# Tuning a nanobody against a DHHA1 domain-containing protein

The starting design was a nanobody that set its three CDR loops and part of its framework against a DHHA1 domain-containing protein from Mycoplasmatota.

Target sequence: MAYYDKVVPTDVVSMAADEILRTAGRKAAFVIAKMSDEKGYKLSARGIETNVQVIAEAVGGGGHFASAAARTKEPLKVFVENIRQAIIDKKEG

Starting design: QVQLQESGGGLVQAGGSLRLSCVASGRGARIYSAVWFRQAPGKERKFVAAIGPKATEYAESVKGRFTISRDNAKNTVHLQMNSLKPEDTAVYYCHSNLPGLPGEYWGKGTQVTVSS

Here is the predicted structure of the unmutated complex.
Amino acid sequence: MAYYDKVVPTDVVSMAADEILRTAGRKAAFVIAKMSDEKGYKLSARGIETNVQVIAEAVGGGGHFASAAARTKEPLKVFVENIRQAIIDKKEG
Amino acid sequence: QVQLQESGGGLVQAGGSLRLSCVASGRGARIYSAVWFRQAPGKERKFVAAIGPKATEYAESVKGRFTISRDNAKNTVHLQMNSLKPEDTAVYYCHSNLPGLPGEYWGKGTQVTVSS
Repeated sequence: MAYYDKVVPTDVVSMAADEILRTAGRKAAFVIAKMSDEKGYKLSARGIETNVQVIAEAVGGGGHFASAAARTKEPLKVFVENIRQAIIDKKEG
Repeated sequence: QVQLQESGGGLVQAGGSLRLSCVASGRGARIYSAVWFRQAPGKERKFVAAIGPKATEYAESVKGRFTISRDNAKNTVHLQMNSLKPEDTAVYYCHSNLPGLPGEYWGKGTQVTVSS
């Protein structure tokens, strides 16, 4: 999981998630960045044969099986921990 | 209809305490995480406190005085406000993204007024 506490364009966030997936042995990538309006954070999630949609939905977002997103007005620390807990919960289910 | 509803606001003297509640209601509405914001007249809405399944966070101005907590059985989040100061005077809003439900959810706000 990679994250920034500064504004990053949406295209850069998606490209970072794609690059993480190119790393050998990785099946999912979660990238969080501050939105351009400085009002919250965006998650971009990508997967290879891995359901990232259920993770995004757990934190208030959605999308498709291997490509999903979420937004939040929570502080970065809380959003990151919510995503980590969602991943843990889905692995155990 | 899914809604968030705040309660517990009022008038209190400086040094006093109030306990705010935020209840989610409607089919499928379950709080996973929630945030309290406040807005003083003529100012932007500002972060106060947040709670998720495992984490909490507070604005620096309220640390040590406010405590956020949750009661999952009642689908409710609380904000215990102690040692209140006049600068805490604001409308307090509850905000949540409810899992599996579209959109952002906000309460109507509850007024907190702290007199000196």

All structures and outcomes here were predicted by computer, with binding judged from a model's scoring of the interface and never measured. Numbering is sequential along each chain and follows no antibody scheme.

The binder's F37 and W106 lay against target K73, which formed a salt bridge with binder E104. Binder S33 and V35 met target E74, while F47, A50 and E57 gathered around target P75. Along the target's helices, binder Y32 reached N82, CDR2 rested on E81 and Q85, and binder P99 touched A58. This design was the first reference, the running best against which a trial was compared.

## Trial 1: A50D

A50D was inferior to the reference by the score. The CDR2 alanine had rested against target P75, and with aspartate the binder could not be placed reliably. Burying a charge beside a nonpolar proline ring was probably costly.

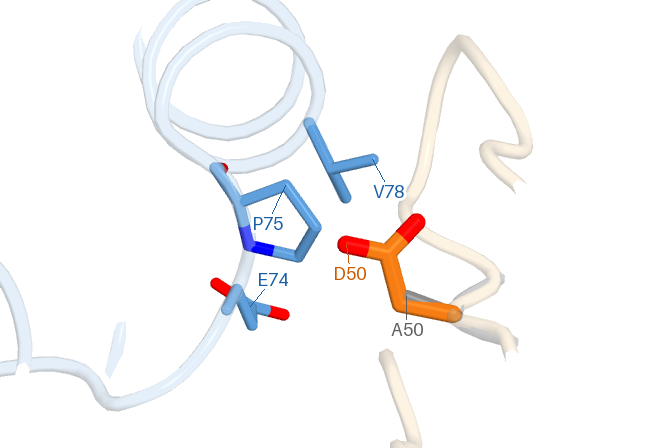
A50D laid onto the earlier pose near target E74, P75 and V78, with the old side chain gray, the new one orange and target residues blue. Here and below, any dashes link polar atoms that lie close in one sampled model; the text goes by what most predictions agree on, which may be fewer bonds.

## Trial 2: H95D/P99M

The score placed H95D/P99M as inferior. In CDR3, H95 had grazed target K73 and P99 had lain against target A58. An aspartate might have attracted the lysine, but no dependable pose emerged, and neither mutation could be singled out.

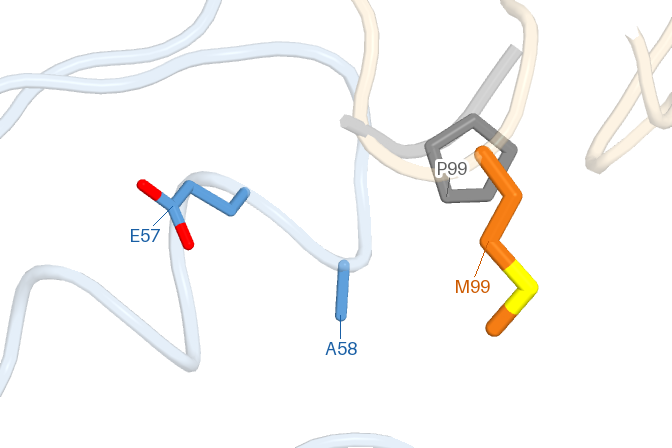
P99M beside target E57 and A58.

## Trial 3: A55I

A55I was superior by the score and became the reference. The CDR2 alanine had contacted only target E81, whereas isoleucine also reached K77 and V78. Its branched side chain plausibly covered the valine and the hydrocarbon stems of the two charged residues. Binder E57 also traded target P75 for a salt bridge with K77, and binder N97 gained a hydrogen bond to target E74.

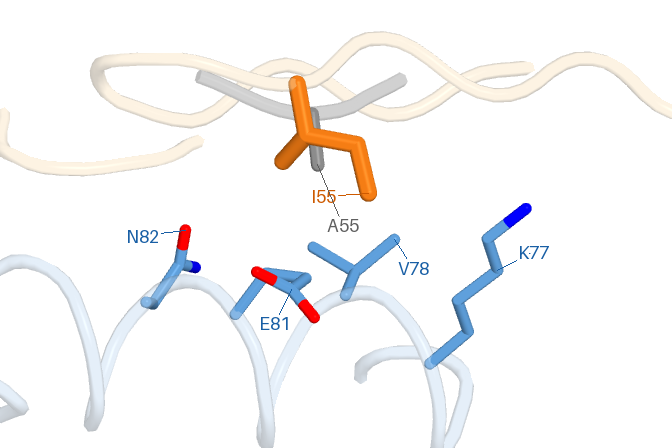
A55I with target K77, V78, E81 and N82.

## Trial 4: G100R

G100R left the score essentially level and was not retained. Glycine and arginine at this CDR3 position made the same backbone hydrogen bond to the backbone of target E57. The added positive charge found no salt bridge.

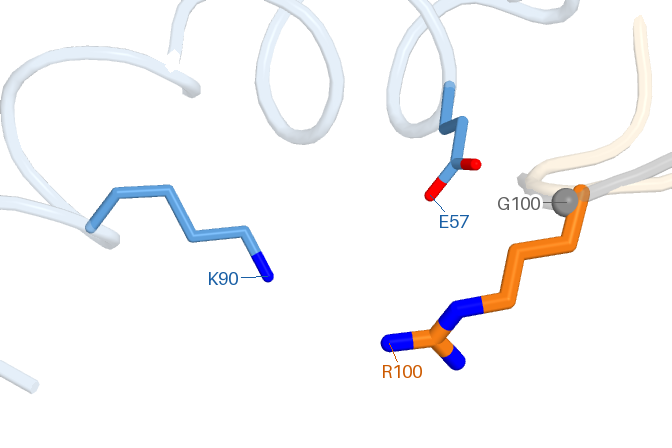
G100R with target E57 and K90.

## Trial 5: G52A/G100S

By the score, G52A/G100S was far inferior. Binder G52 had brushed target N82 and G100 had bonded to target E57, but the variant's placement was uncertain. Since position 100 had accepted arginine, crowding at position 52 in CDR2 seemed the likelier cause, although G52A was not tested alone.

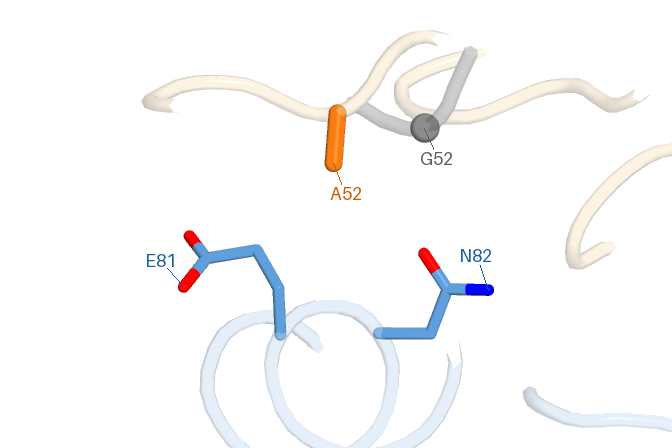
G52A near target E81 and N82.

## Trial 6: V35T/P102F

V35T/P102F proved far superior by the score, and both mutations joined A55I in the reference. In CDR3, proline had only skimmed target G60 and G61, while phenylalanine settled against G61. Glycine leaves its backbone exposed, which may offer a flat seat for an aromatic ring.

In CDR1, valine's packing against target E74 gave way to threonine's light contact with E74 and P75. Binder P53 gained contacts with target E81 and N82, and binder H95 with K73, while binder Y32 lost its hydrogen bonds to the target backbone at N82 and A86. The gain could not be divided between the two mutations.

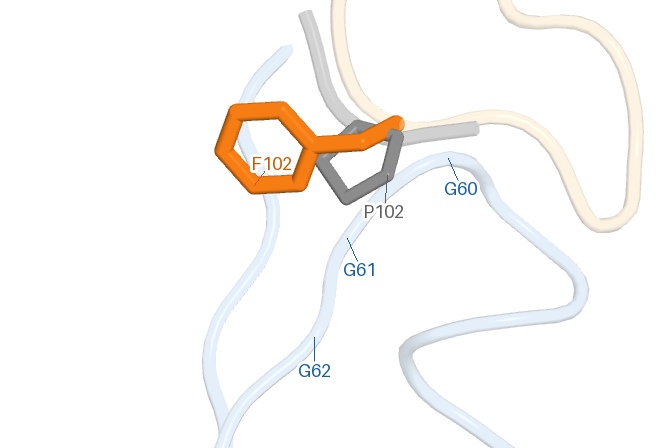
P102F beside target G60, G61 and G62.

## Trial 7: G103T

G103T gave a far inferior score. The CDR3 glycine had formed a main-chain hydrogen bond with target G60, which threonine hardly reached. Neighbouring binder E104 also lost its hold on target T72 and the K73 backbone. Glycine probably allowed a loop shape that a bulkier residue could not easily adopt.

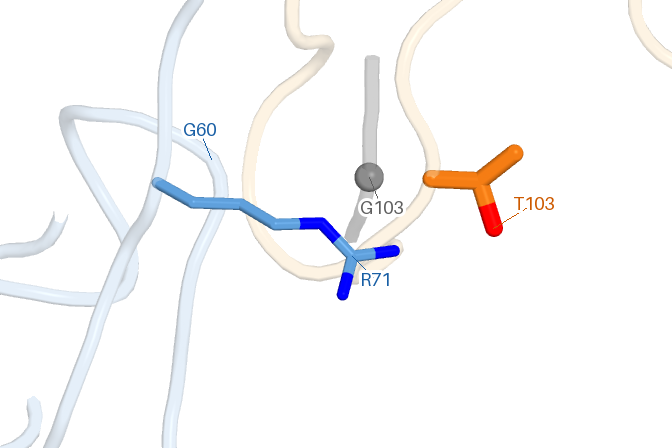
G103T with target G60 and R71.

## Trial 8: E104R

The charge reversal E104R was far inferior by the score. This CDR3 glutamate had lain against target R71 and T72 and held K73 through a salt bridge and a hydrogen bond to its backbone. Arginine yielded no reliable pose, consistent with repulsion from that positive patch.

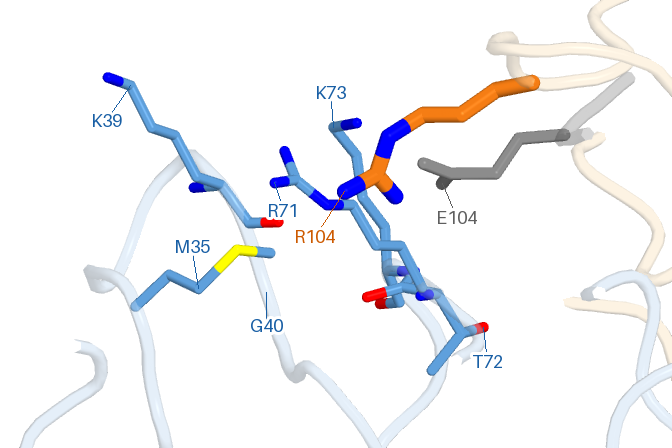
E104R laid onto the earlier pose, with target residues including R71, T72 and K73.

## Trial 9: S33I/N97Y

With S33I/N97Y, the score was inferior. Binder S33 had hydrogen-bonded to target E74 and N82, and binder N97 to target T72 and the R71 backbone. The nanobody now sat differently: I33 met target V78 and E81, while Y97 lay against A58, N82, Q85 and A86 and bonded to D89. These contacts apparently did not make up for the original polar network.

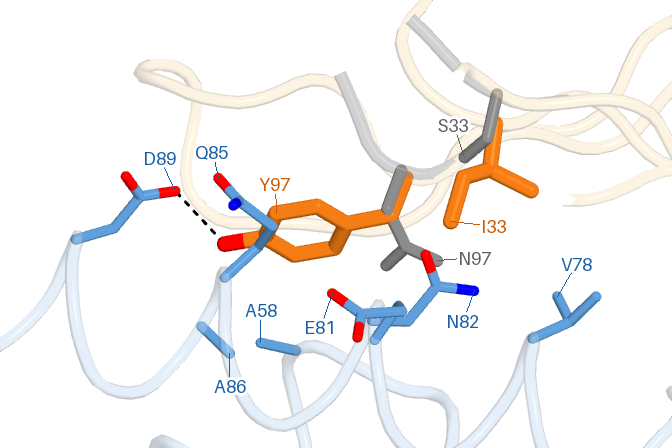
S33I/N97Y with the old binder laid onto the new pose, near target A58, V78, E81, N82 and D89.

## Trial 10: S33Y

S33Y scored as far inferior. Replacing the CDR1 serine that linked target E74 and N82 left no trustworthy pose. Tyrosine also has a hydroxyl, but carries it on a large ring that probably could not fit the same space.

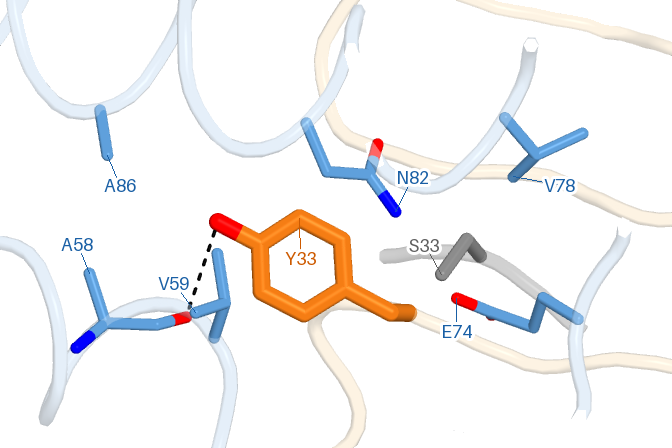
S33Y among target residues including E74, V78 and N82.

## Trial 11: P53E

P53E was inferior by the score. The CDR2 proline had nestled against target E81, N82 and Q85, all of which glutamate merely grazed, and binder E104 lost its bond to the target K73 backbone. Poorer packing and a like charge near E81 may both have contributed.

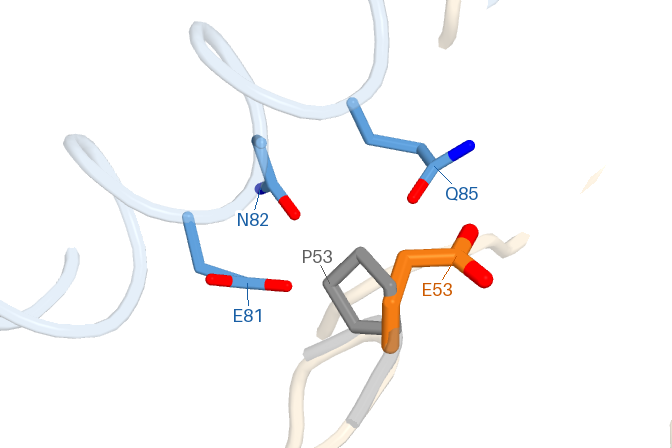
P53E beside target E81, N82 and Q85.

## Trial 12: L98K/G100L

The CDR3 pair L98K/G100L was far inferior by the score. L98 had made only faint contact with target G60, and G100 had supplied the backbone bond to target E57. The variant could not be positioned with confidence. The earlier tolerance of G100R cast suspicion on L98K, though its sparse contacts offered no explanation.

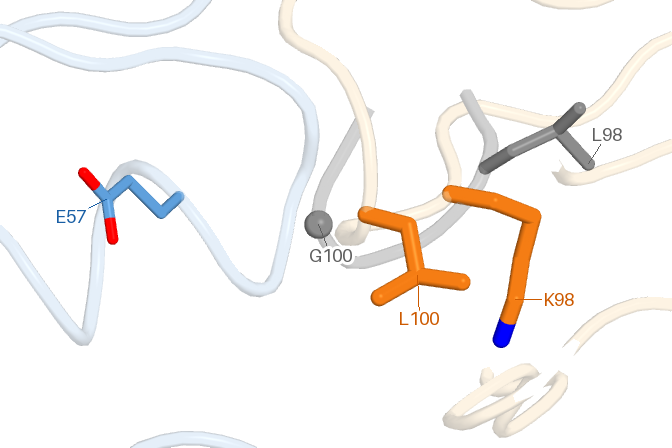
L98K/G100L near target E57.

## Trial 13: I51V/P99K

An inferior score followed I51V/P99K. In CDR2, valine lost isoleucine's marginal contact with target V78, while in CDR3, lysine met target A58 more fully than proline had. Binder Y32 regained its bond to target N82, but binder A50 lost its packing with P75, and P53 with E81 and N82. Loosening CDR2 may have outweighed the gains.

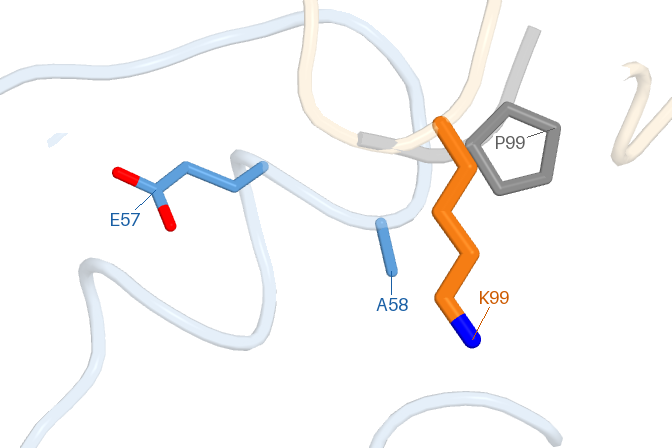
P99K with target E57 and A58.

## Trial 14: Y32K/L101H

Y32K/L101H was superior by the score, and both mutations entered the reference. The CDR1 tyrosine had been only loosely engaged with target N82, Q85 and D89, whereas lysine formed a salt bridge with D89. In CDR3, histidine brushed target G60 just as leucine had. The new charge pair was a plausible explanation, but it was not tested in isolation.

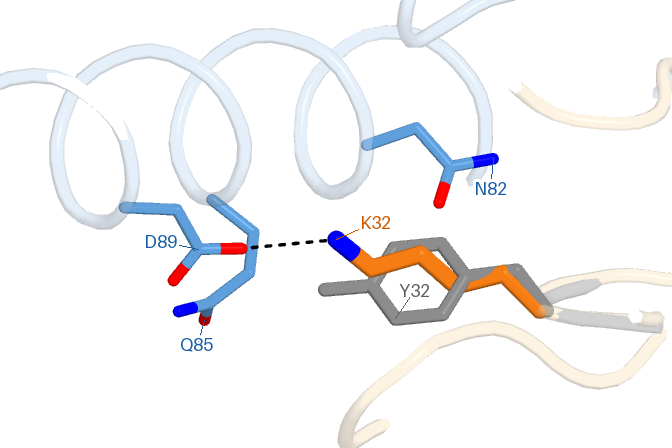
Y32K near target N82, Q85 and D89.

## Trial 15: H95Y/G100Y

H95Y/G100Y was about equal to the reference by the score and was not kept. In CDR3, Y95 preserved histidine's contact with target K73, bonded to its backbone and reached T72. Y100 kept the backbone bond to target E57 and added packing with E57 and A58. Binder E44 gained a salt bridge with target K39, but binder E104 lost T72 and the K73 backbone, suggesting that the new contacts partly replaced existing ones.

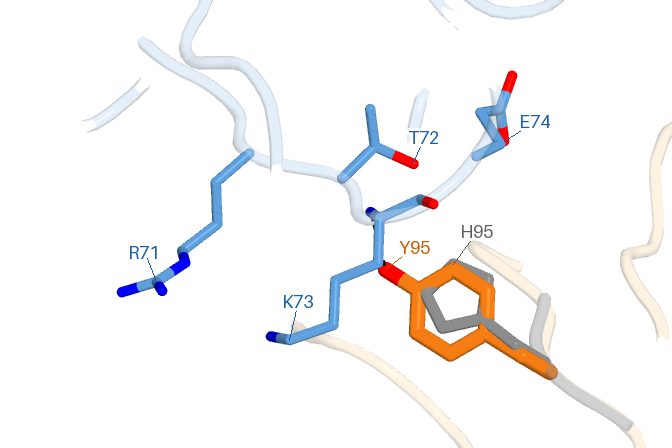
H95Y beside target R71, T72, K73 and E74.

## Trial 16: P53V/G103L

By the score, P53V/G103L was far inferior. In CDR2, valine kept target N82 and Q85 and added a backbone bond to N82, but lost E81, as did the backbones of binder K54 and I55. In CDR3, leucine gave up glycine's bond to target G60, although binder F102 acquired one. The resemblance to G103T suggested a need for glycine, without clearing P53V.

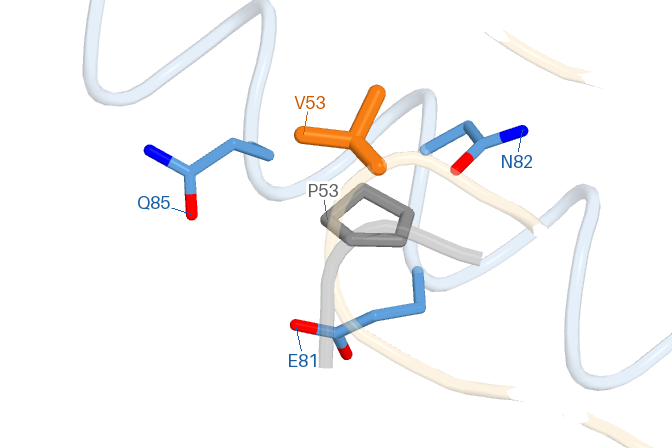
P53V with target E81, N82 and Q85.

## The resulting design: Y32K/V35T/A55I/L101H/P102F

The best design came from trial 14. It was far superior to the start by the score, and its interface was predicted with confidence.

Final sequence: QVQLQESGGGLVQAGGSLRLSCVASGRGARIKSATWFRQAPGKERKFVAAIGPKITEYAESVKGRFTISRDNAKNTVHLQMNSLKPEDTAVYYCHSNLPGHFGEYWGKGTQVTVSS

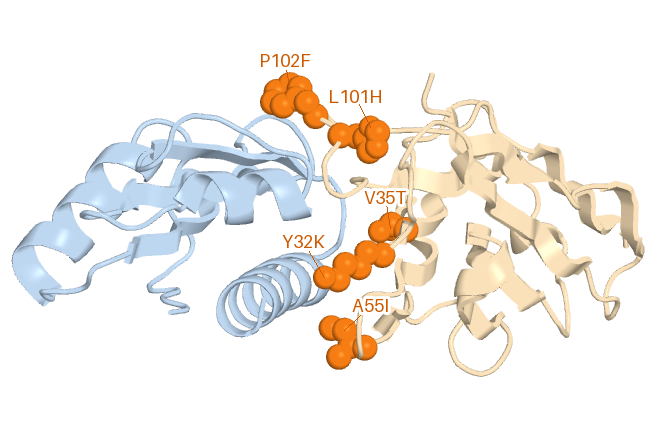
The whole final complex, with the target pale blue, the binder pale orange and side chains that differ from the start as orange spheres.

## What the predictions favored

At the target's R71–P75 stretch, the predictions favored an acidic binder E104 and a polar N97, with F37, H95 and W106 around target K73 and nonpolar F47 and A50 against P75. A small hydrogen-bonding S33 linked target E74 to N82.

Along the target's K77–D89 helix, they favored proline at binder position 53 and a larger hydrophobic residue at 55. CDR3 held target E57 and G60 through its backbone, with glycine preferred at 103 and more latitude at 100. An aromatic F102 over target G61 and a positive K32 beside target D89 each belonged to a favored pair, with T35 and H101 respectively.

The predictions disfavored acidic residues at binder positions 50 and 53, a positive charge at 104, and bulk at 33 or 103. Extra contacts were no guarantee of better predicted binding when established ones were lost.